# Fitting a minibinder to a helical face of Cas2

The target is the bacterial CRISPR-associated protein Cas2: MIVVVTRDVAPRFRGFLASCMLEIGPGIYTSPTMSKGVRDRVWNVLEEWFDLLGGGSILMTWKDTESPSYQGILTLGTPPVSIVAHDGIYLTRR

The starting design is an 84-residue minibinder: SSKFSPEKKKKVVKSFLEGPDEEVADLFVEFFEEIGISKDKAKKIYALMDKKKKLFSAVFAAIFAPTPEELEEYKKELLKEVEQ

Backbone model:
Amino acid sequence: MIVVVTRDVAPRFRGFLASCMLEIGPGIYTSPTMSKGVRDRVWNVLEEWFDLLGGGSILMTWKDTESPSYQGILTLGTPPVSIVAHDGIYLTRR
Amino acid sequence: SSKFSPEKKKKVVKSFLEGPDEEVADLFVEFFEEIGISKDKAKKIYALMDKKKKLFSAVFAAIFAPTPEELEEYKKELLKEVEQ
């Protein structure tokens, strides 16, 4: 399972993500499976566009069997909450 | 309206994300010919896009351009990346 959450981004982001993921709410995209290679290619597009256009934020999270938390997280921009790693798990900083 | 239906766009995007596919190569070339990019340049873009990060993202910017004006802008950017 992979999830991408966007906030305040240009229309091309939503069009692209909707082409390869299911939009389950405004700016929220999921896919039941996605290989590391496909995930990296998706992230490349988001990152290049974000560098060019700016915007609010993008968060991607997925199952990561190689990490202690079993969860990968990548972000662009300023997400509404801070995420920190503690003892191999992710927590939100309030 | 474009010859490229939303379903064809999804098929092309998904195939490129998973790796190059010969069936998709013809659809890709057809799309770029429709927007005024020669067959020879479209084939060059297809062959190079996995190797050049900025070209890869520029291709998808053109596919998802919301207006003809933005499409022309993105097309220029795309051709600039191909010629470098």

The site lies on helices of the target. Target F16, V42, V45 and W49 form a hydrophobic patch, bordered by R12, S19 and C20 and by a polar edge of R41, N44 and E48. The binder covers it mainly with helix 1 (K10, V13, L17) and helix 4 (K53, F56, S57, F60, A61, F64), while Y74 in its helix 5 hydrogen bonds to target R12.

All structures and effects described here are computed predictions, untested by experiment. Each variant is made from the best design so far, called the incumbent, and compared with it. A mutation is carried forward only when its variant becomes the incumbent.

## The binding face of helix 4

Q: Binder K53 lies against target N44 and E48 and forms a salt bridge with E48. What does K53E do?

A: Predicted binding is reduced. The variant has no reliable placement on the target, so its contacts are unknown. The likely cause is that reversing the charge turns attraction to E48 into repulsion.

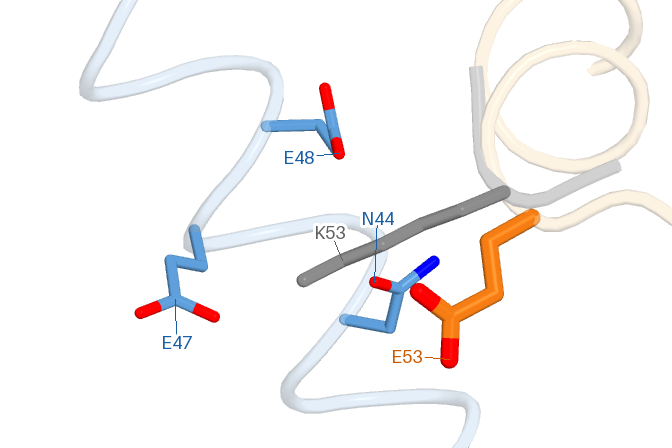
Binder K53E with target N44, E47 and E48, showing the old side chain in gray, the new one in orange and target residues in blue. Only one of the repeated predictions is pictured each time, with dashes for its possible hydrogen bonds; some don't hold up in repeat predictions, and the text doesn't count them.

Q: Binder A61 rests its methyl group on target W49. How does A61H, which puts a ring there, fare?

A: It is predicted to be harmful. The modelled complex is too uncertain to interpret, but histidine may be too large or too polar for the space beside the tryptophan.

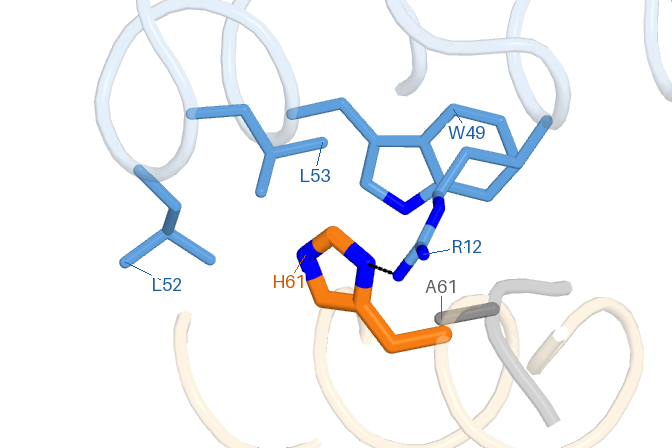
Binder A61H with target R12, W49, L52 and L53.

Q: Arginine is flexible and can stack on aromatic rings. What happens when A61R replaces the same alanine against target W49?

A: This variant is predicted to bind more weakly, and again no dependable arrangement emerges. Both replacements are bigger and more polar than alanine, which suggests a snug, nonpolar spot.

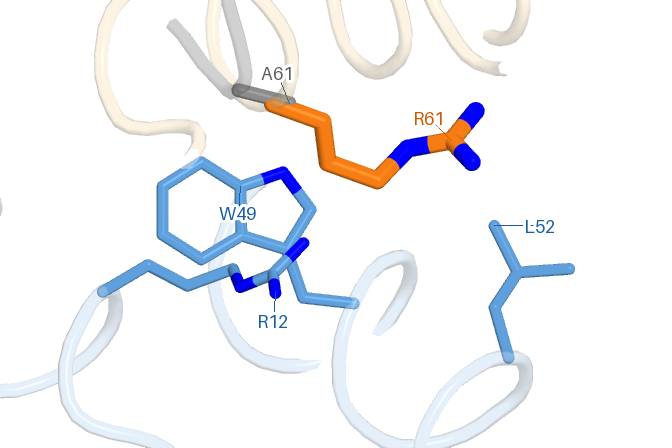
Binder A61R with target R12, W49 and L52.

Q: Binder F64, further along helix 4, covers target G15, F16 and S19. What is the effect of F64P?

A: The predicted effect is strongly negative, and the starting design remains the incumbent. The variant cannot be positioned with confidence. Proline lacks the backbone hydrogen that helices use for bonding, so it may distort this segment.

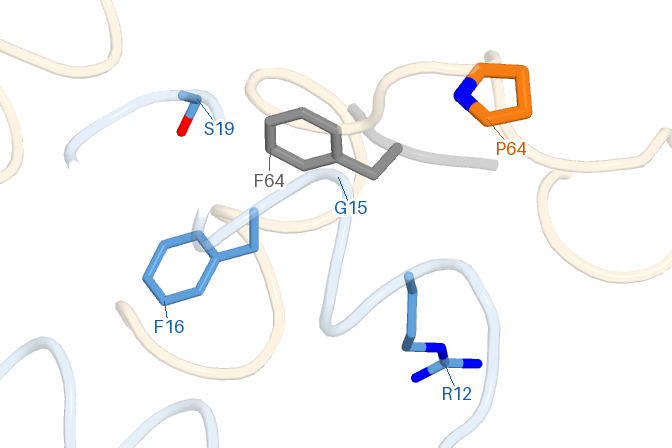
Binder F64P, laid onto the earlier design's pose, with target R12, G15, F16 and S19.

Q: And if F64L puts leucine in place of that ring over target G15, F16 and S19?

A: Predicted binding is greatly improved, and this variant becomes the incumbent. L64 touches only target F16, but elsewhere binder K14 now meets target C20 and binder S57 meets target V45. A smaller hydrophobic residue that suits a helix may let both binder helices settle more closely, even while it covers less surface itself.

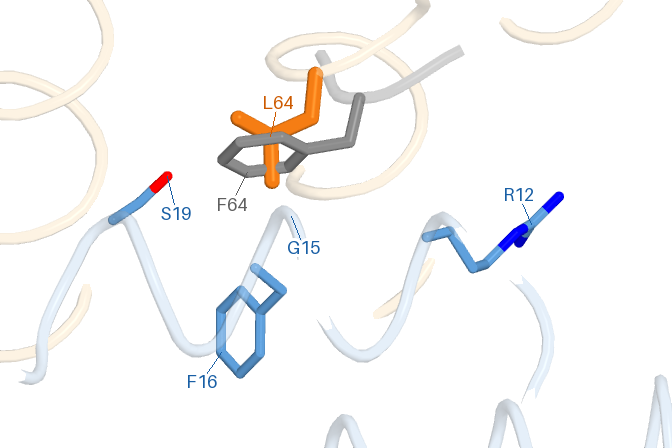
Binder F64L with target R12, G15, F16 and S19.

Q: Binder F60 sits amid target F16, V45 and W49. What follows from F60M, which trades its ring for a flexible hydrophobic chain?

A: The mutation is expected to hurt. M60 keeps F16 and W49 but misses V45, while binder K14 loses target C20 and binder F56 loses target R41. The broad ring probably fills this hollow in a way that also steadies its neighbours.

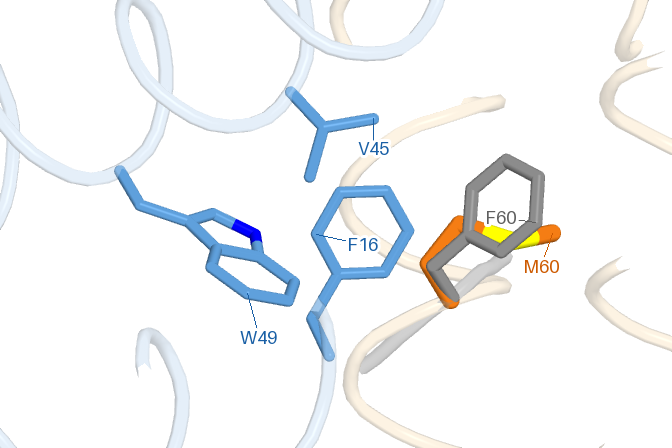
Binder F60M with target F16, V45 and W49.

## Helix 1 beside target S19

Q: Binder K10 leans on target S19 at the rim of the site. What happens when K10Q removes its charge?

A: Predicted binding is essentially unchanged, so the incumbent keeps lysine. Q10 still reaches S19, which suggests that this contact does not need a positive charge.

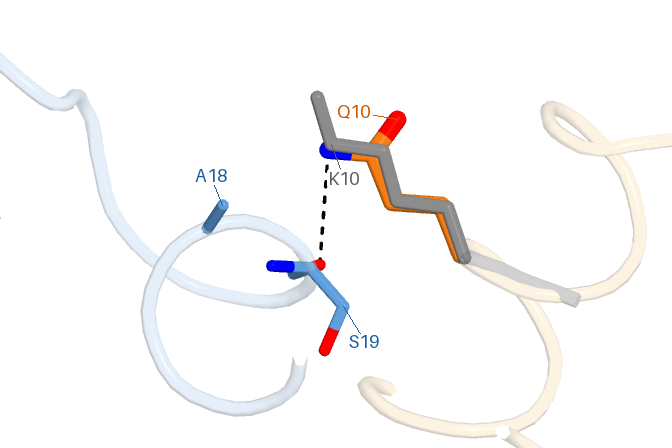
Binder K10Q with target A18 and S19.

Q: What about K10L, which replaces the lysine on target S19 with a branched hydrocarbon?

A: The variant is predicted to bind much more weakly. L10 still touches S19, yet binder K14 parts from target C20 and binder S57 from target V45. The local contact does not explain the drop; perhaps a nonpolar group at this rim shifts how the binder sits.

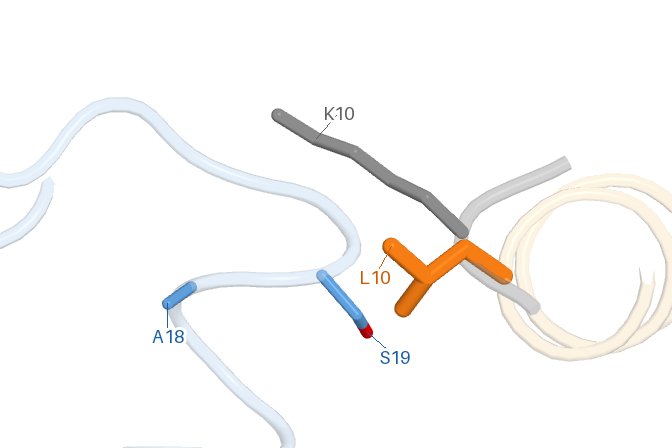
Binder K10L with target A18 and S19.

## The polar edge from target R41 to E48

Q: Binder D50, in helix 3, only grazes target R41. How does D50Y compare?

A: It is predicted to be helpful, and the new incumbent carries F64L+D50Y. Y50 lies against R41. A large, neutral aromatic residue may suit this spot better than a short aspartate, which forms no salt bridge with the arginine despite its opposite charge.

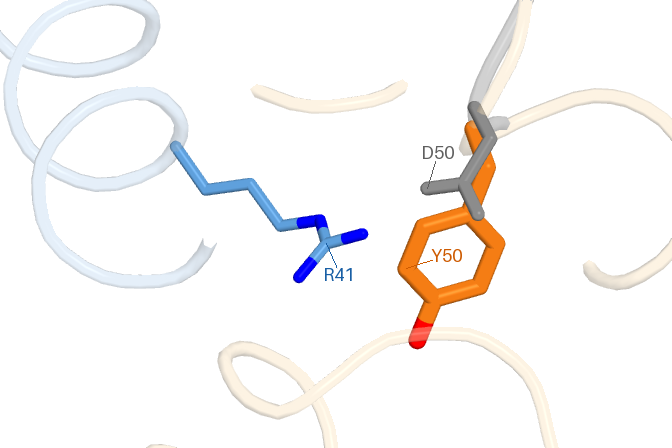
Binder D50Y with target R41.

Q: In this incumbent, binder K53 still contacts target N44 and E48, though without the salt bridge. What does K53I do?

A: Predicted binding is sharply reduced. I53 retains N44 but loses E48, and binder A61 comes away from target W49. Together with K53E, this suggests that the position needs lysine's reach and positive charge near E48.

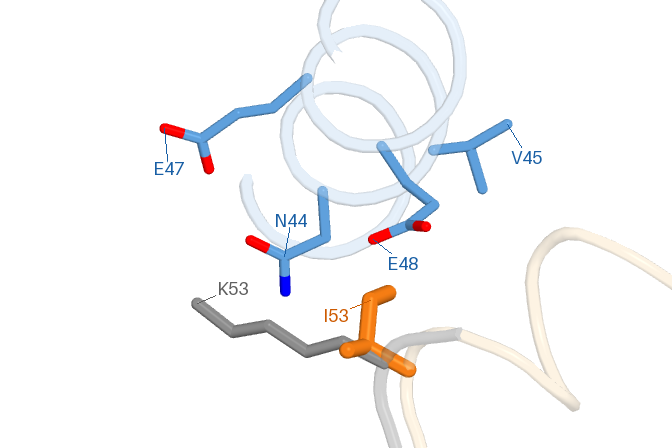
Binder K53I with target N44, V45, E47 and E48.

Q: The neighbouring binder residue, K54, hardly reaches target E48. What is the result of K54I?

A: The predicted effect is negative. I54 is just as marginal a partner for E48, while a backbone hydrogen bond to target R41 moves from binder E18 to binder G19. These contacts offer no clear explanation, though losing a positive charge near E48 may matter.

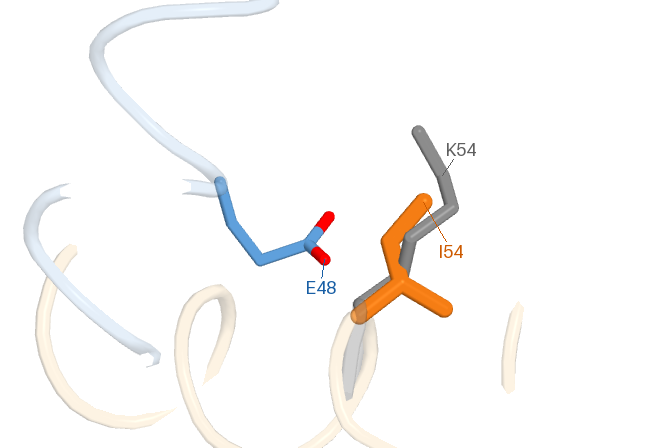
Binder K54I with target E48.

## Across the hydrophobic patch and its rim

Q: With Y50 now in the binder, its K10 still rests on target S19. How does K10Q fare in this background?

A: It is predicted to be harmless but brings no gain, so it is not kept. Glutamine again preserves the S19 contact, consistent with one long polar side chain standing in for another.

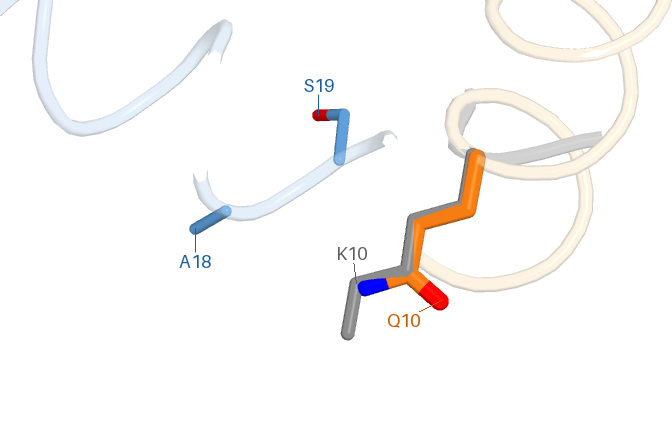
Binder K10Q with target A18 and S19.

Q: Binder F60 contacts target F16, V45 and W49, with the positively charged target R12 nearby. What does F60D do?

A: It is predicted to be very harmful. D60 forms a salt bridge with R12 but gives up the ring's hydrophobic contacts. Binder K14, E18 and K53 also lose their links to target C20, R41 and N44, respectively. The new charge pair apparently cannot repay the loss of packing at the centre.

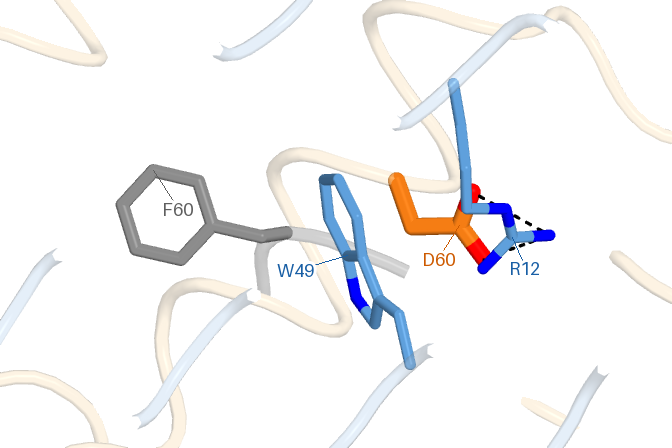
Binder F60D, with the old binder laid onto the new pose, beside target R12 and W49.

Q: Binder Y50 lies against target R41. What changes when Y50W enlarges its ring system?

A: Predicted binding is about the same, and tyrosine stays. W50 only brushes R41, so close packing on that arginine is probably not the whole reason for the earlier gain. Aromatic bulk, or simply the absence of aspartate, may contribute.

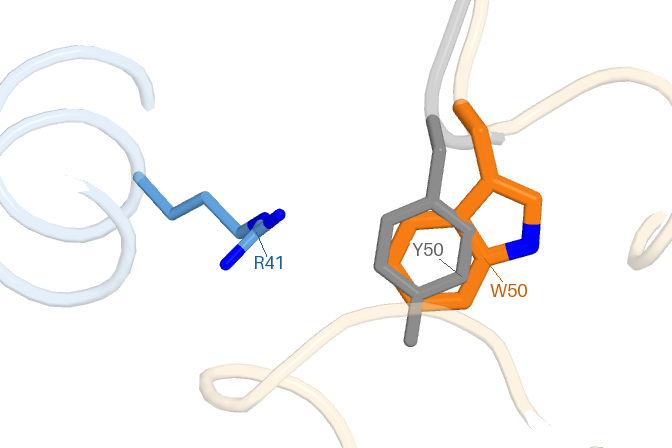
Binder Y50W with target R41.

Q: Binder S57, in helix 4, touches target V45, E48 and W49 and has a backbone hydrogen bond with W49. What is the effect of S57N, another polar residue?

A: The mutation is expected to hurt badly. No trustworthy model of the complex results. Serine probably fits where the helices approach closely, leaving too little room for asparagine's amide.

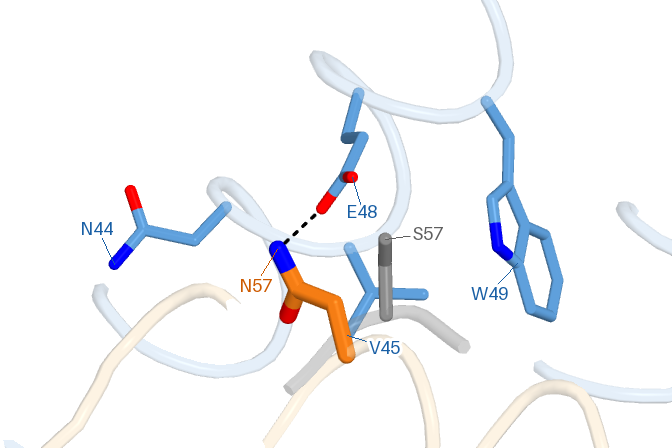
Binder S57N with target N44, V45, E48 and W49.

Q: Back where binder K10 meets target S19, what does the charge-preserving K10R do?

A: The predicted effect is neutral, and the incumbent stands. R10 keeps the S19 contact. Lysine, glutamine and arginine all behave alike where leucine does not, pointing to a preference for a long side chain with a polar tip.

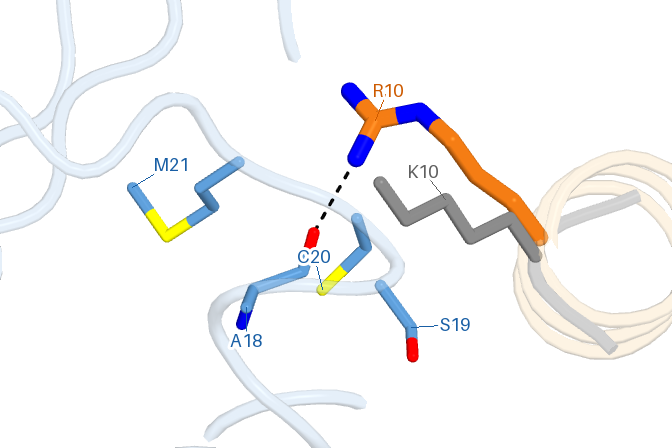
Binder K10R with target A18, S19, C20 and M21.

Q: F60H replaces the binder phenylalanine among target F16, V45 and W49 with a different aromatic ring. How does it fare?

A: The variant is predicted to bind more weakly. H60 holds only F16. Binder S57 no longer packs against target V45 and W49, and binder E18 loses its backbone hydrogen bond to target R41. Histidine seems too small and polar to span the patch.

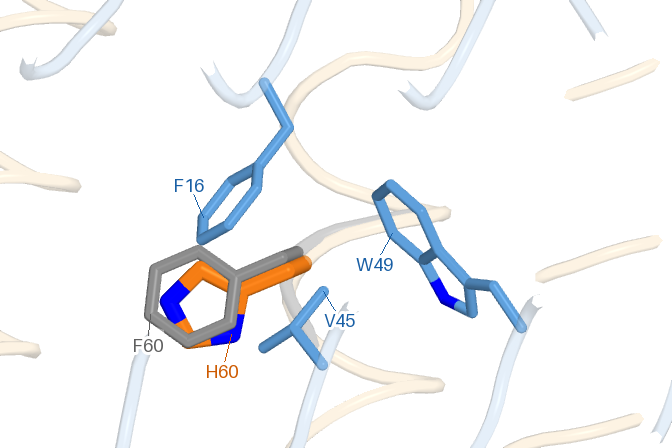
Binder F60H with target F16, V45 and W49.

## What this face of Cas2 wants from a binder

The best design overall carries F64L+D50Y. Its interface is modelled with confidence, and its predicted binding is greatly improved over the start.

Its sequence is: SSKFSPEKKKKVVKSFLEGPDEEVADLFVEFFEEIGISKDKAKKIYALMYKKKKLFSAVFAAILAPTPEELEEYKKELLKEVEQ

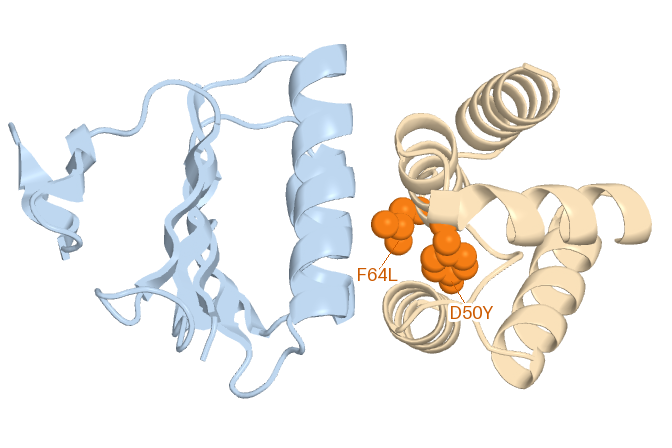
The whole final complex, with the target in pale blue, the binder in pale orange and the side chains changed by F64L+D50Y as orange spheres.

The predictions favor a closely fitted helix 4 over the hydrophobic patch. Binder position 60 does best with phenylalanine, which spans target F16, V45 and W49 as methionine, histidine and aspartate do not. Binder S57 and A61 appear to need small side chains beside target W49. At binder position 64, leucine is much preferred to phenylalanine, and proline is strongly disfavored.

Around the rim, the predictions favor lysine at binder positions 53 and 54 near target E48, tyrosine or tryptophan at position 50 near target R41, and a long polar residue at position 10 beside target S19. Binder V13, K14, L17, E18, F56 and Y74 also contact the target, but no variant tests their preferences.

The changes to avoid, by these predictions, are crowding target W49, shrinking or charging the binder's central phenylalanine, placing an acid opposite target E48, and replacing the rim lysines with branched hydrophobic residues.